The target was thioredoxin from Psychrosphaera, possibly a single domain of it: MKNKTLIALLLSIMATGCNAKSSEFYVGEITGPTILKEFKSFAKHKDDISYSTADLAPLRAVATPVEVKVFFGEWCHDSVREVPRLISLFEQVNNQNIKPTFYALDTAKSDPKDEAIKHSIRKTPTVIVYKDGTELGRFLEFPKTDWANDIAQLIKSAGD

The starting nanobody, numbered sequentially along its chain, was: QVQLVESGGGSVQAGGSLRLSCAASGTTSSIYAMGWFRQAPGKEREGVAALLTDGGRTYYADSVKGRFTVSLDNAKNTVYLQMNSLKPEDTALYYCAANSLLFVFYGDPNAYDYWGQGTQVTVSA

Computed backbone of the complex, before any changes:
């Protein structure tokens, strides 16, 4: 059984970062390179995590189409921390079978095209993993252990 | 702490229908997903159906797609499993499960931290 005490401590720190005022932030589809170029606060975290060859190997070996959709907020402290780490991961994995996409939300965790509603987004960032169009699962705010191992484990548990 | 209580199990002939209910109580505001698992004698517990508690997303195992429907009544904190066109291979002990973790793996029992006691479903030929 997992201990929720650690999550509660992180949530108290995150409350100020995820409740910013709306209308001045980017909303919509955006690429990882553009996030790092245009959002200076995100770029600071690109090198926070060193991924070893052993960490990268399971994702590099994925042989079937996998899509990873990342919904985030430019205003959200958890997004500022975790999105650059995801961008860095997928750049280093460099596997054509794994397609990451990034979608920015307003401060209400919504968007004009209702993509947040369509994907049931309640927290940012939310990382959703698909195999052949089927959602396997999702992560809310941060990884269970780390993005490399967690995403690889989720893909593996689906029988791939 | 969350408690889950299943009901609605029973015996039916193949082709019949049953509706399972799972009432959640306690600190349910922390629950992100609820789902149904089943375990037949001599088999591993397997995911059947699940949903996010905000009502938008559902998951079904391939073996039940088109026959089973999962739904949620937020006012009652109750998840339902409508089982139609039942087959003998659907015979199992059915468990309700809930997830308060920061990850949701719909069909993986290790992604759920609260469990009910189970309700038996028996489908005769």
């Amino acid at each position: 059984m997992k201990n929720k005490t650690l999550i509660a401590l992180l949530l108290s720190i995150m409350a100020t970062g995820c409740n910013a005022k709306s209308s001045e932030f980017y909303v919509g589809e955006i690429t990882g390179p553009t996030i790092l170029k245009e959002f200076k606060s995100f770029a600071k975290h690109k090198d926070d995590i060193s991924y070893s060859t052993a960490d990268l190997a399971p994702l590099r070996a994925v042989a079937t189409p996998v899509e990873v959709k990342v919904f985030f907020g430019e205003w959200c402290h958890d997004s500022v921390r975790e999105v650059p780490r995801l961008i860095s991961l997928f750049e280093q994995v460099n596997n054509q079978n794994i397609k990451p996409t990034f979608y920015a939300l307003d401060t209400a965790k919504s968007d004009p095209k209702d993509e947040a509603i369509k994907h049931s987004i309640r927290k940012t960032p939310t990382v959703i993993v698909y195999k052949d169009g089927t959602e396997l699962g999702r992560f809310l705010e941060f990884p269970k252990t780390d993005w490399a191992n967690d995403i690889a484990q989720l893909i593996k548990s689906a029988g791939d | 702490q969350v408690q889950l209580v299943e009901s609605g199990g029973g015996s039916v002939q193949a082709g019949g229908s049953l509706r399972l209910s799972c009432a959640a109580s306690g600190t349910t505001s922390s629950i992100y997903a609820m789902g149904w698992f089943r375990q037949a004698p001599g088999k591993e517990r397997e995911g059947v159906a699940a949903l996010l508690t905000d009502g938008g997303r559902t998951y079904y195992a391939d073996s039940v797609k088109g026959r089973f429907t999962v739904s949620l009544d937020n006012a009652k904190n109750t998840v339902y499993l409508q089982m139609n066109s039942l087959k003998p291979e659907d015979t199992a002990l059915y468990y309700c499960a809930a997830n308060s973790l920061l990850f949701v793996f719909y069909g993986d029992p290790n992604a759920y931290d609260y469990w009910g006691q189970g309700t038996q479903v028996t489908v005769s030929a």

All structures and effects on binding described here were inferred by computation rather than measured.

The first candidate combined L52D and R57N in CDR2 with S100L and L101S in CDR3, and on a quick pass it seemed to hurt predicted binding badly. The binder's R57 had formed a salt bridge with target E135 and a hydrogen bond to the backbone of target K118, while the other three positions made little or no contact. The new complex could not be modelled reliably, so no single substitution could be blamed. The starting design remained the incumbent.

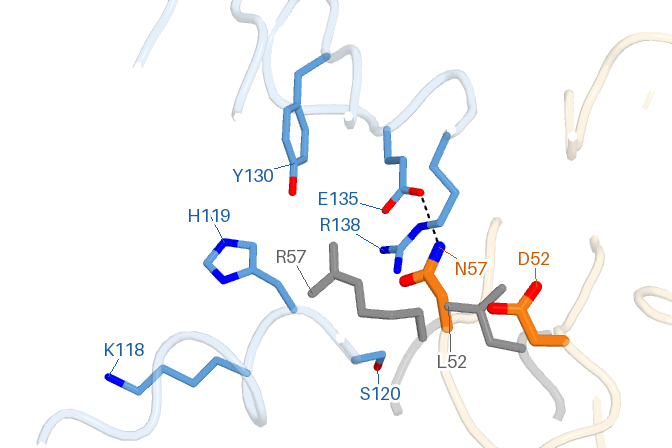
R57N and L52D near target K118, S120, E135 and R138, with old side chains gray, new ones orange and target residues blue. The close-ups each come from a single predicted structure, whose polar contacts are dashed; the text goes by what most predictions agree on, which may be fewer bonds.

The predicted affinity conferred by V104D and D108A, both in CDR3, trailed the incumbent's by a wide margin. The binder's V104 had paired backbone to backbone with target R138, while its D108 only grazed target S157. An aspartate beside an arginine may look attractive, but it is a poor former of strands and could have disturbed that pairing. With no credible pose to inspect, this stayed a guess.

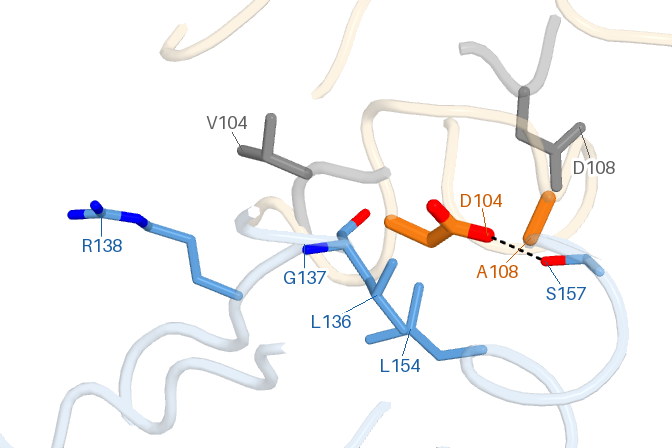
V104D and D108A near target G137, R138 and S157.

R57V and V104I, applied to the starting nanobody, yielded a much tighter predicted binder. The binder's I104 kept the backbone bond to target R138 and added packing against it, and the binder's Y106 gained a hydrogen bond to the same arginine. V57 gave up the old contacts, including the salt bridge, but also removed a positive charge from beside target R138. Better packing, less repulsion or both may have helped. This became the incumbent.

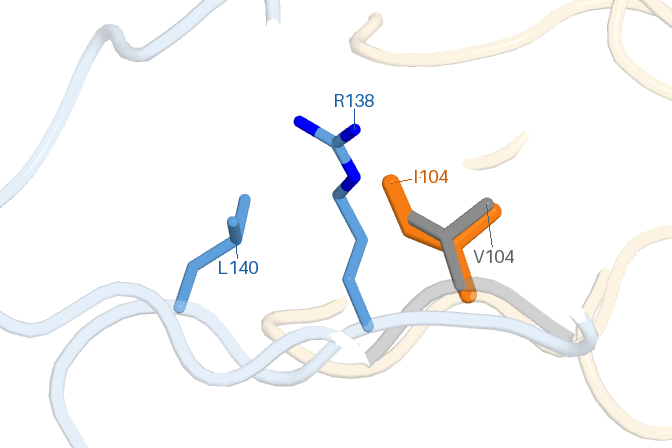
V104I beside target R138 and L140.

Next came L52Y in CDR2, which seemed to hurt predicted binding. Where leucine had only brushed target S120 and R138, tyrosine packed against both. However, the binder's Y32 and T53 lost their hydrogen bonds to target R122. The ring may have shifted neighbouring loops at a cost that outweighed its contacts, and it was not kept.

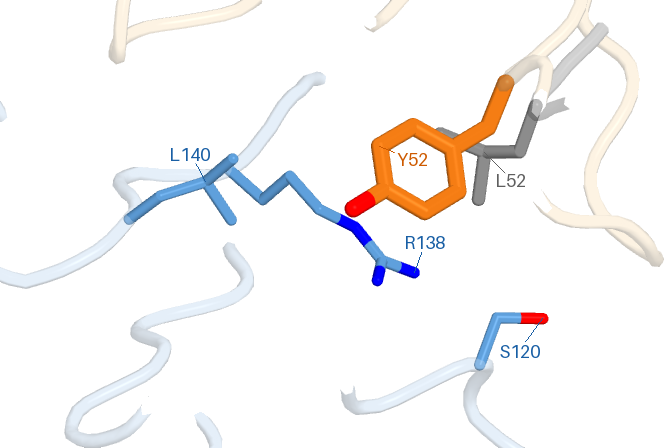
L52Y beside target S120, R138 and L140.

The affinity expected from L52Y together with L102S in CDR3 fell short of the incumbent's. The binder's Y52 packed as before, and the same bonds to target R122 disappeared. Its S102 retained the backbone bond to target L140 and the contact with target F142, but lost leucine's packing on target K123 and L140. The serine did not rescue the tyrosine.

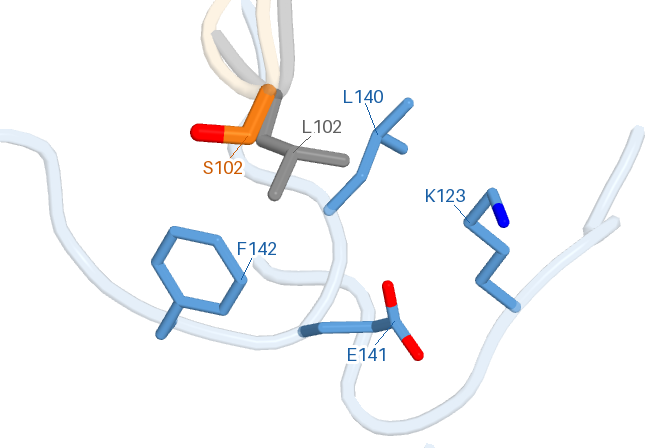
L102S beside target K123, L140 and F142.

L102S alone yielded a binder predicted to be about equivalent to the incumbent. The backbone bond to target L140 again survived, and the binder's I104 now packed on that leucine, perhaps making up for the smaller side chain. Position 102 appeared to contribute chiefly through its backbone. The incumbent stayed.

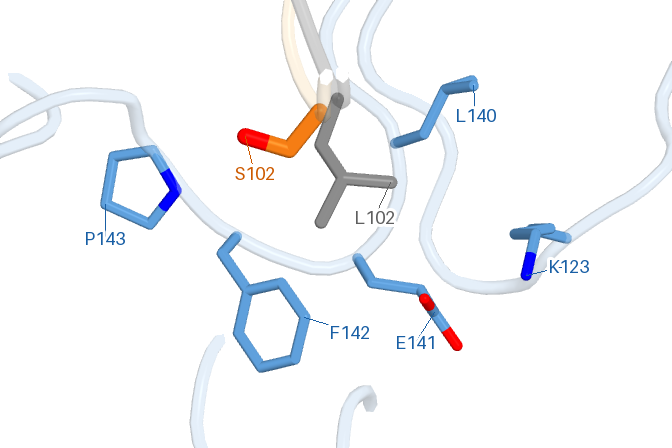
L102S with target K123, L140, F142 and P143.

A candidate carrying Y32V in CDR1, L52S, F103W and I104M seemed to damage predicted binding severely. The binder's Y32 had rested on target R122, K123 and L140, its F103 on target F139 and K144, and its I104 on target R138. Three contacting side chains thus changed at once, and no dependable pose emerged to show which mattered.

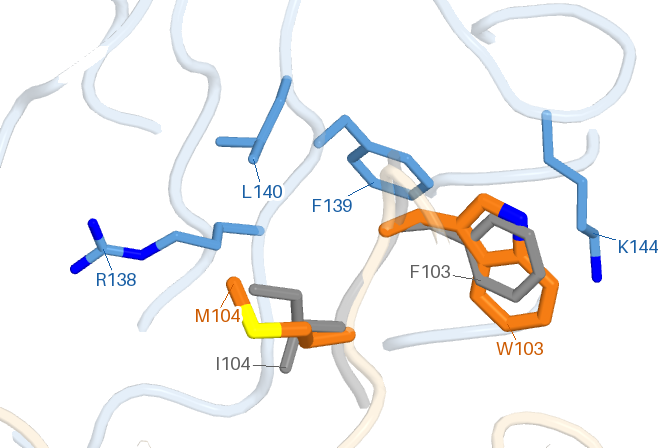
I104M and F103W near target R138, F139, L140 and K144.

The modelled affinity with T28I in CDR1 and L52Y was far below the incumbent's. The binder's Y52 again packed on target S120 and R138, while hydrogen bonds from binder Y32 to target R122 and from binder Y106 to target R138 vanished. Neither residue at position 28 touched the target consistently, so the contacts did not readily explain a larger drop than with L52Y alone.

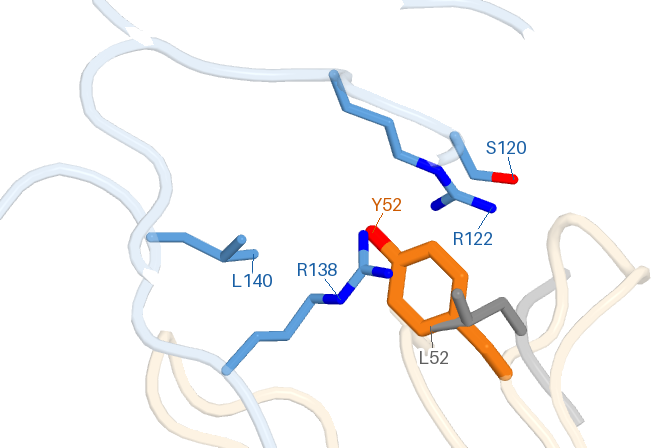
L52Y among target S120, R122, R138 and L140.

G55P in CDR2 and L101I in CDR3 produced a much looser predicted binder. The binder's P55 gained a backbone hydrogen bond with target S120, while I101 lost a faint contact with target L140. Elsewhere, binder Y32 lost its hydrogen bond and binder D54 its salt bridge to target R122. Replacing flexible glycine with rigid proline may have reshaped the loop, though its effect was not isolated.

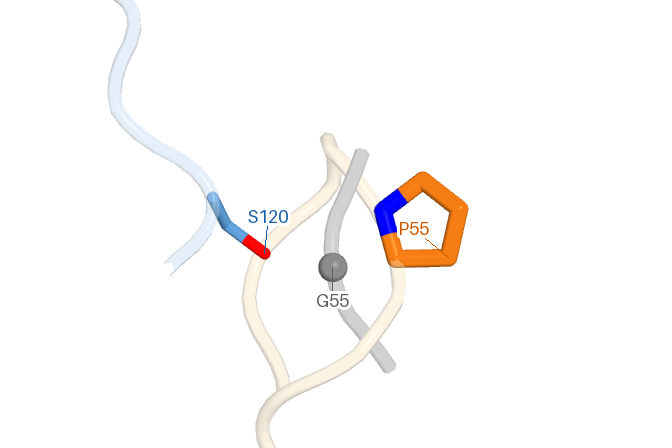
G55P beside target S120.

At a quick look, D54P, T58S, F105L and Y106V seemed to hurt predicted binding greatly. In CDR2, P54 lost the salt bridge to target R122, and S58 lost a marginal contact. In CDR3, L105 still reached target L154 but no longer target F139. The binder's V106 hardly met the target, whereas tyrosine had lain along target E135, L136 and G137 and hydrogen-bonded to E135 and R138. Losing two aromatic rings was a plausible cause, although four substitutions shared the result.

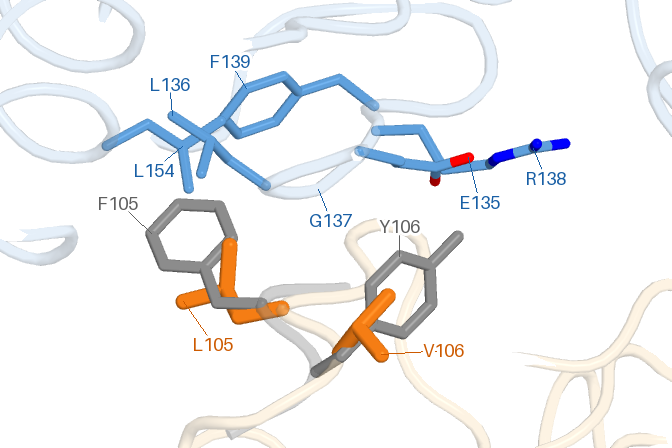
Y106V and F105L near target E135, L136, G137, F139 and L154.

The predicted affinity conferred by L52F trailed the incumbent's by a long way. The phenylalanine packed on target S120 and R122, but binder Y32 lost its backbone bond to target R122, and binder Y106 its bond to target R138. Both rings tried at position 52 had now disturbed Y32, suggesting that this arrangement of loops accommodated the extra bulk poorly.

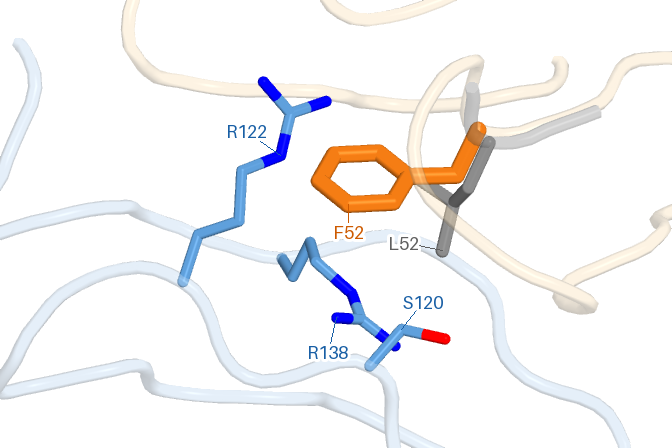
L52F beside target S120, R122 and R138.

Y32N, L52Y, L102S and F103W, applied together, yielded a tighter predicted binder. The binder's N32 surrendered nearly all of tyrosine's contacts, Y52 packed on target S120 and R138, and S102 kept its backbone bond. Its W103 occupied phenylalanine's place against target F139 and K144. Since L52Y with L102S had lost ground, the difference lay with Y32N, F103W or both in this setting. A smaller residue 32 may have eased the fit of Y52, or the broader indole may have covered the target better. All four were carried into the new incumbent.

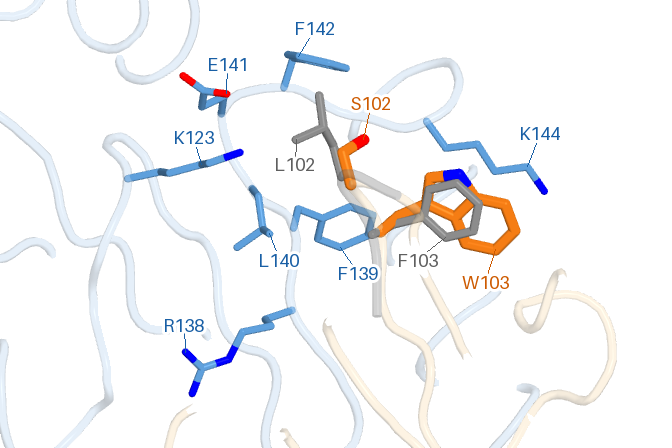
L102S and F103W near target F139, L140, F142 and K144.

Y52D with F105R seemed to weaken predicted binding sharply. The binder's D52 traded packing on target S120 and R138 for a salt bridge with target R122. Its R105 reached target L154 and S157 but left F139 and Q153. A charged side chain probably suited this largely hydrophobic patch poorly, though the loss of Y52 could also have mattered. Both were dropped.

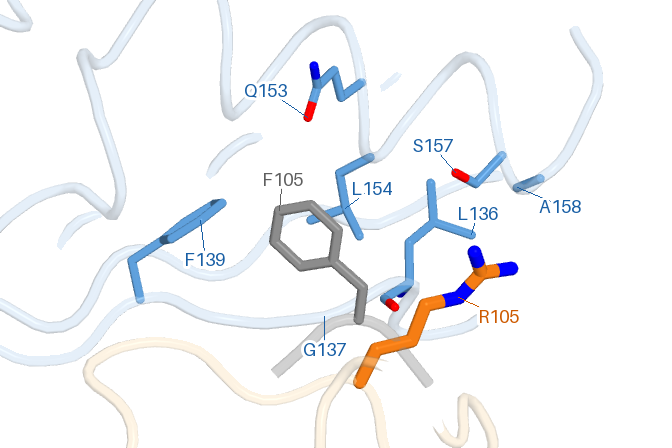
F105R near target F139, Q153, L154 and S157.

The affinity predicted for T53G in CDR2 exceeded the incumbent's. Threonine had made no lasting contact in that design, and glycine only skimmed target R122. The binder's D54 actually lost its salt bridge to target R122 and its backbone bond to target S120. The contacts therefore did not explain the gain, though glycine might have relieved strain beside binder Y52. This became the incumbent.

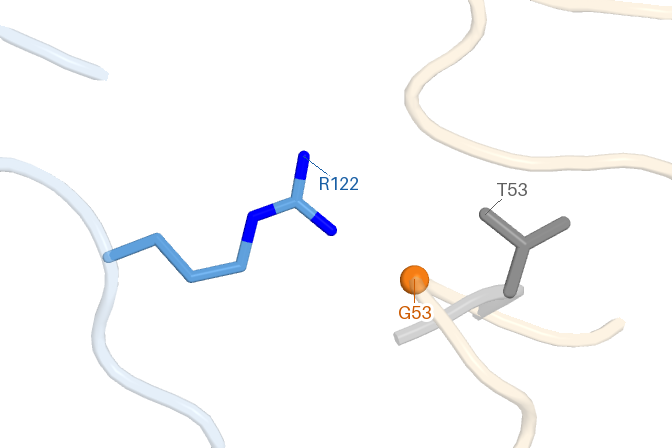
T53G beside target R122.

Y106K in CDR3 gave a far looser predicted binder. Lysine preserved the backbone bond to target L136 but lost tyrosine's hydrogen bond to target E135 and its packing along E135, L136 and G137. Despite the opposite charges, no salt bridge to the glutamate appeared. This single substitution suggested that the flat ring and its hydroxyl mattered, consistent with the poor showing of the candidate containing Y106V. The tyrosine stayed.

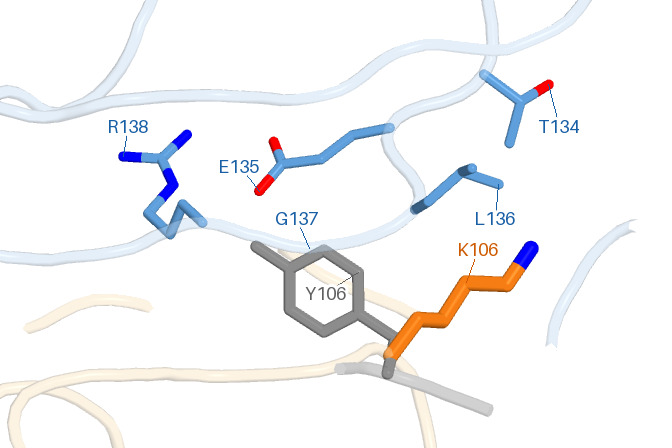
Y106K along target E135, L136 and G137.

The pair V57K and I104Y seemed to hurt predicted binding heavily. The binder's V57 had lain lightly against target S120, E135 and R138, while its I104 packed on target R138 and L140. Lysine may have restored repulsion near the arginine, and tyrosine may have been too bulky for isoleucine's place. The pose was too uncertain to test either idea.

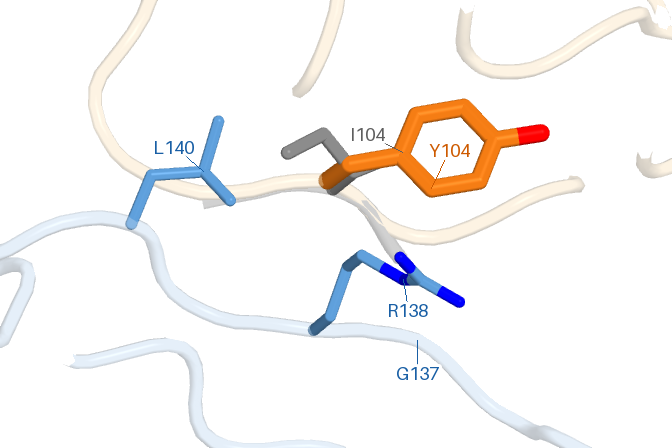
I104Y near target G137, R138 and L140.

The expected affinity with D54G in CDR2 roughly equalled the incumbent's. Neither aspartate nor glycine made sustained contact with the target. Having already lost its salt bridge, the binder's D54 apparently had little left to contribute, and the incumbent was unchanged.

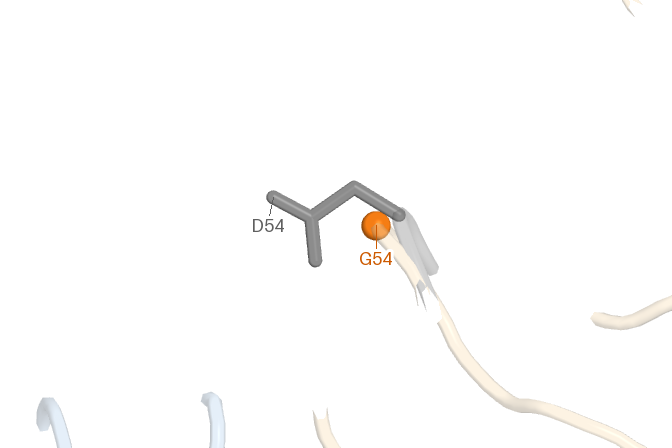
D54G, with no target residue near enough to be drawn.

V57Q, applied to the incumbent, yielded a binder of about the same predicted strength. The glutamine hydrogen-bonded to the backbone of target K118 and packed on target H119, replacing valine's glancing contacts. Perhaps these bonds only repaid the cost of taking a polar group away from water. Valine was retained.

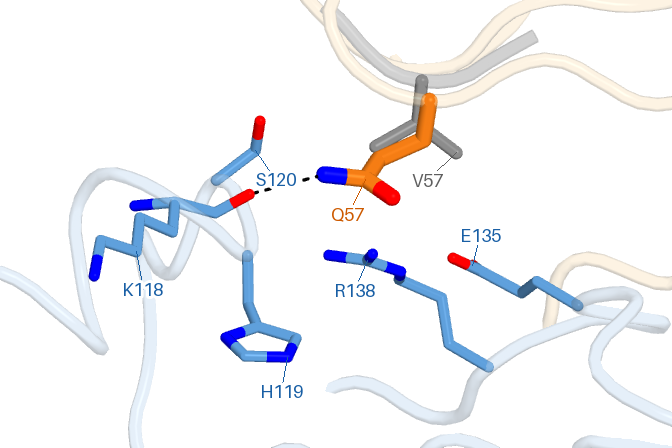
V57Q near target K118, H119, S120 and E135.

The best design overall carried Y32N, L52Y, T53G, R57V, L102S, F103W and V104I. It had a confidently modelled interface and was predicted to bind far better than the start. Its sequence was: QVQLVESGGGSVQAGGSLRLSCAASGTTSSINAMGWFRQAPGKEREGVAALYGDGGVTYYADSVKGRFTVSLDNAKNTVYLQMNSLKPEDTALYYCAANSLSWIFYGDPNAYDYWGQGTQVTVSA

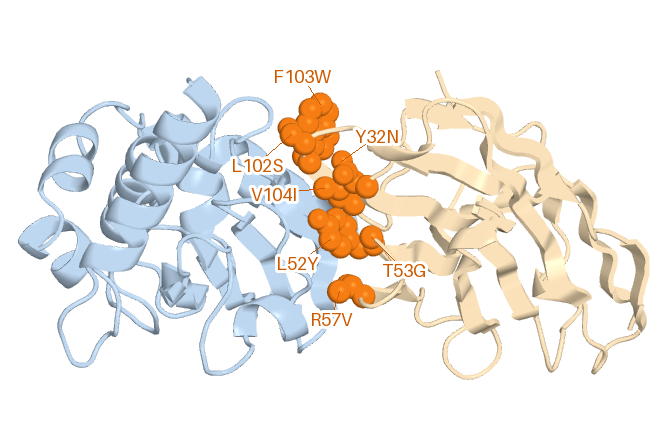
The whole final complex, with the target pale blue, the binder pale orange and side chains that differ from the start as orange spheres.

For this target, the predictions favored a CDR3 laid along the target strand, with binder positions 102, 104 and 106 making backbone bonds to target L140, R138 and L136. Serine sufficed at binder 102. The best design had an aromatic at 103 against target F139 and K144, a branched hydrophobic isoleucine at 104 against target R138 and L140, and phenylalanine at 105 against target F139, Q153 and L154. The clearest side-chain preference was for tyrosine at binder 106, packed along the strand and bonded to target E135.

In CDR2, the predictions favored glycine at 53 and accepted either valine or glutamine, both uncharged, at 57, while binder Y59 rested on target T134. Tyrosine at binder 52, against target S120, R122 and R138, was part of a gain only alongside N32 and W103. The features to avoid were a ring at 52 without those partners, lysine at 106 and, on the weaker evidence of combined substitutions, prolines at 54 or 55, charges at 104 or 105, and replacing the ring at 105 or 106 with something smaller.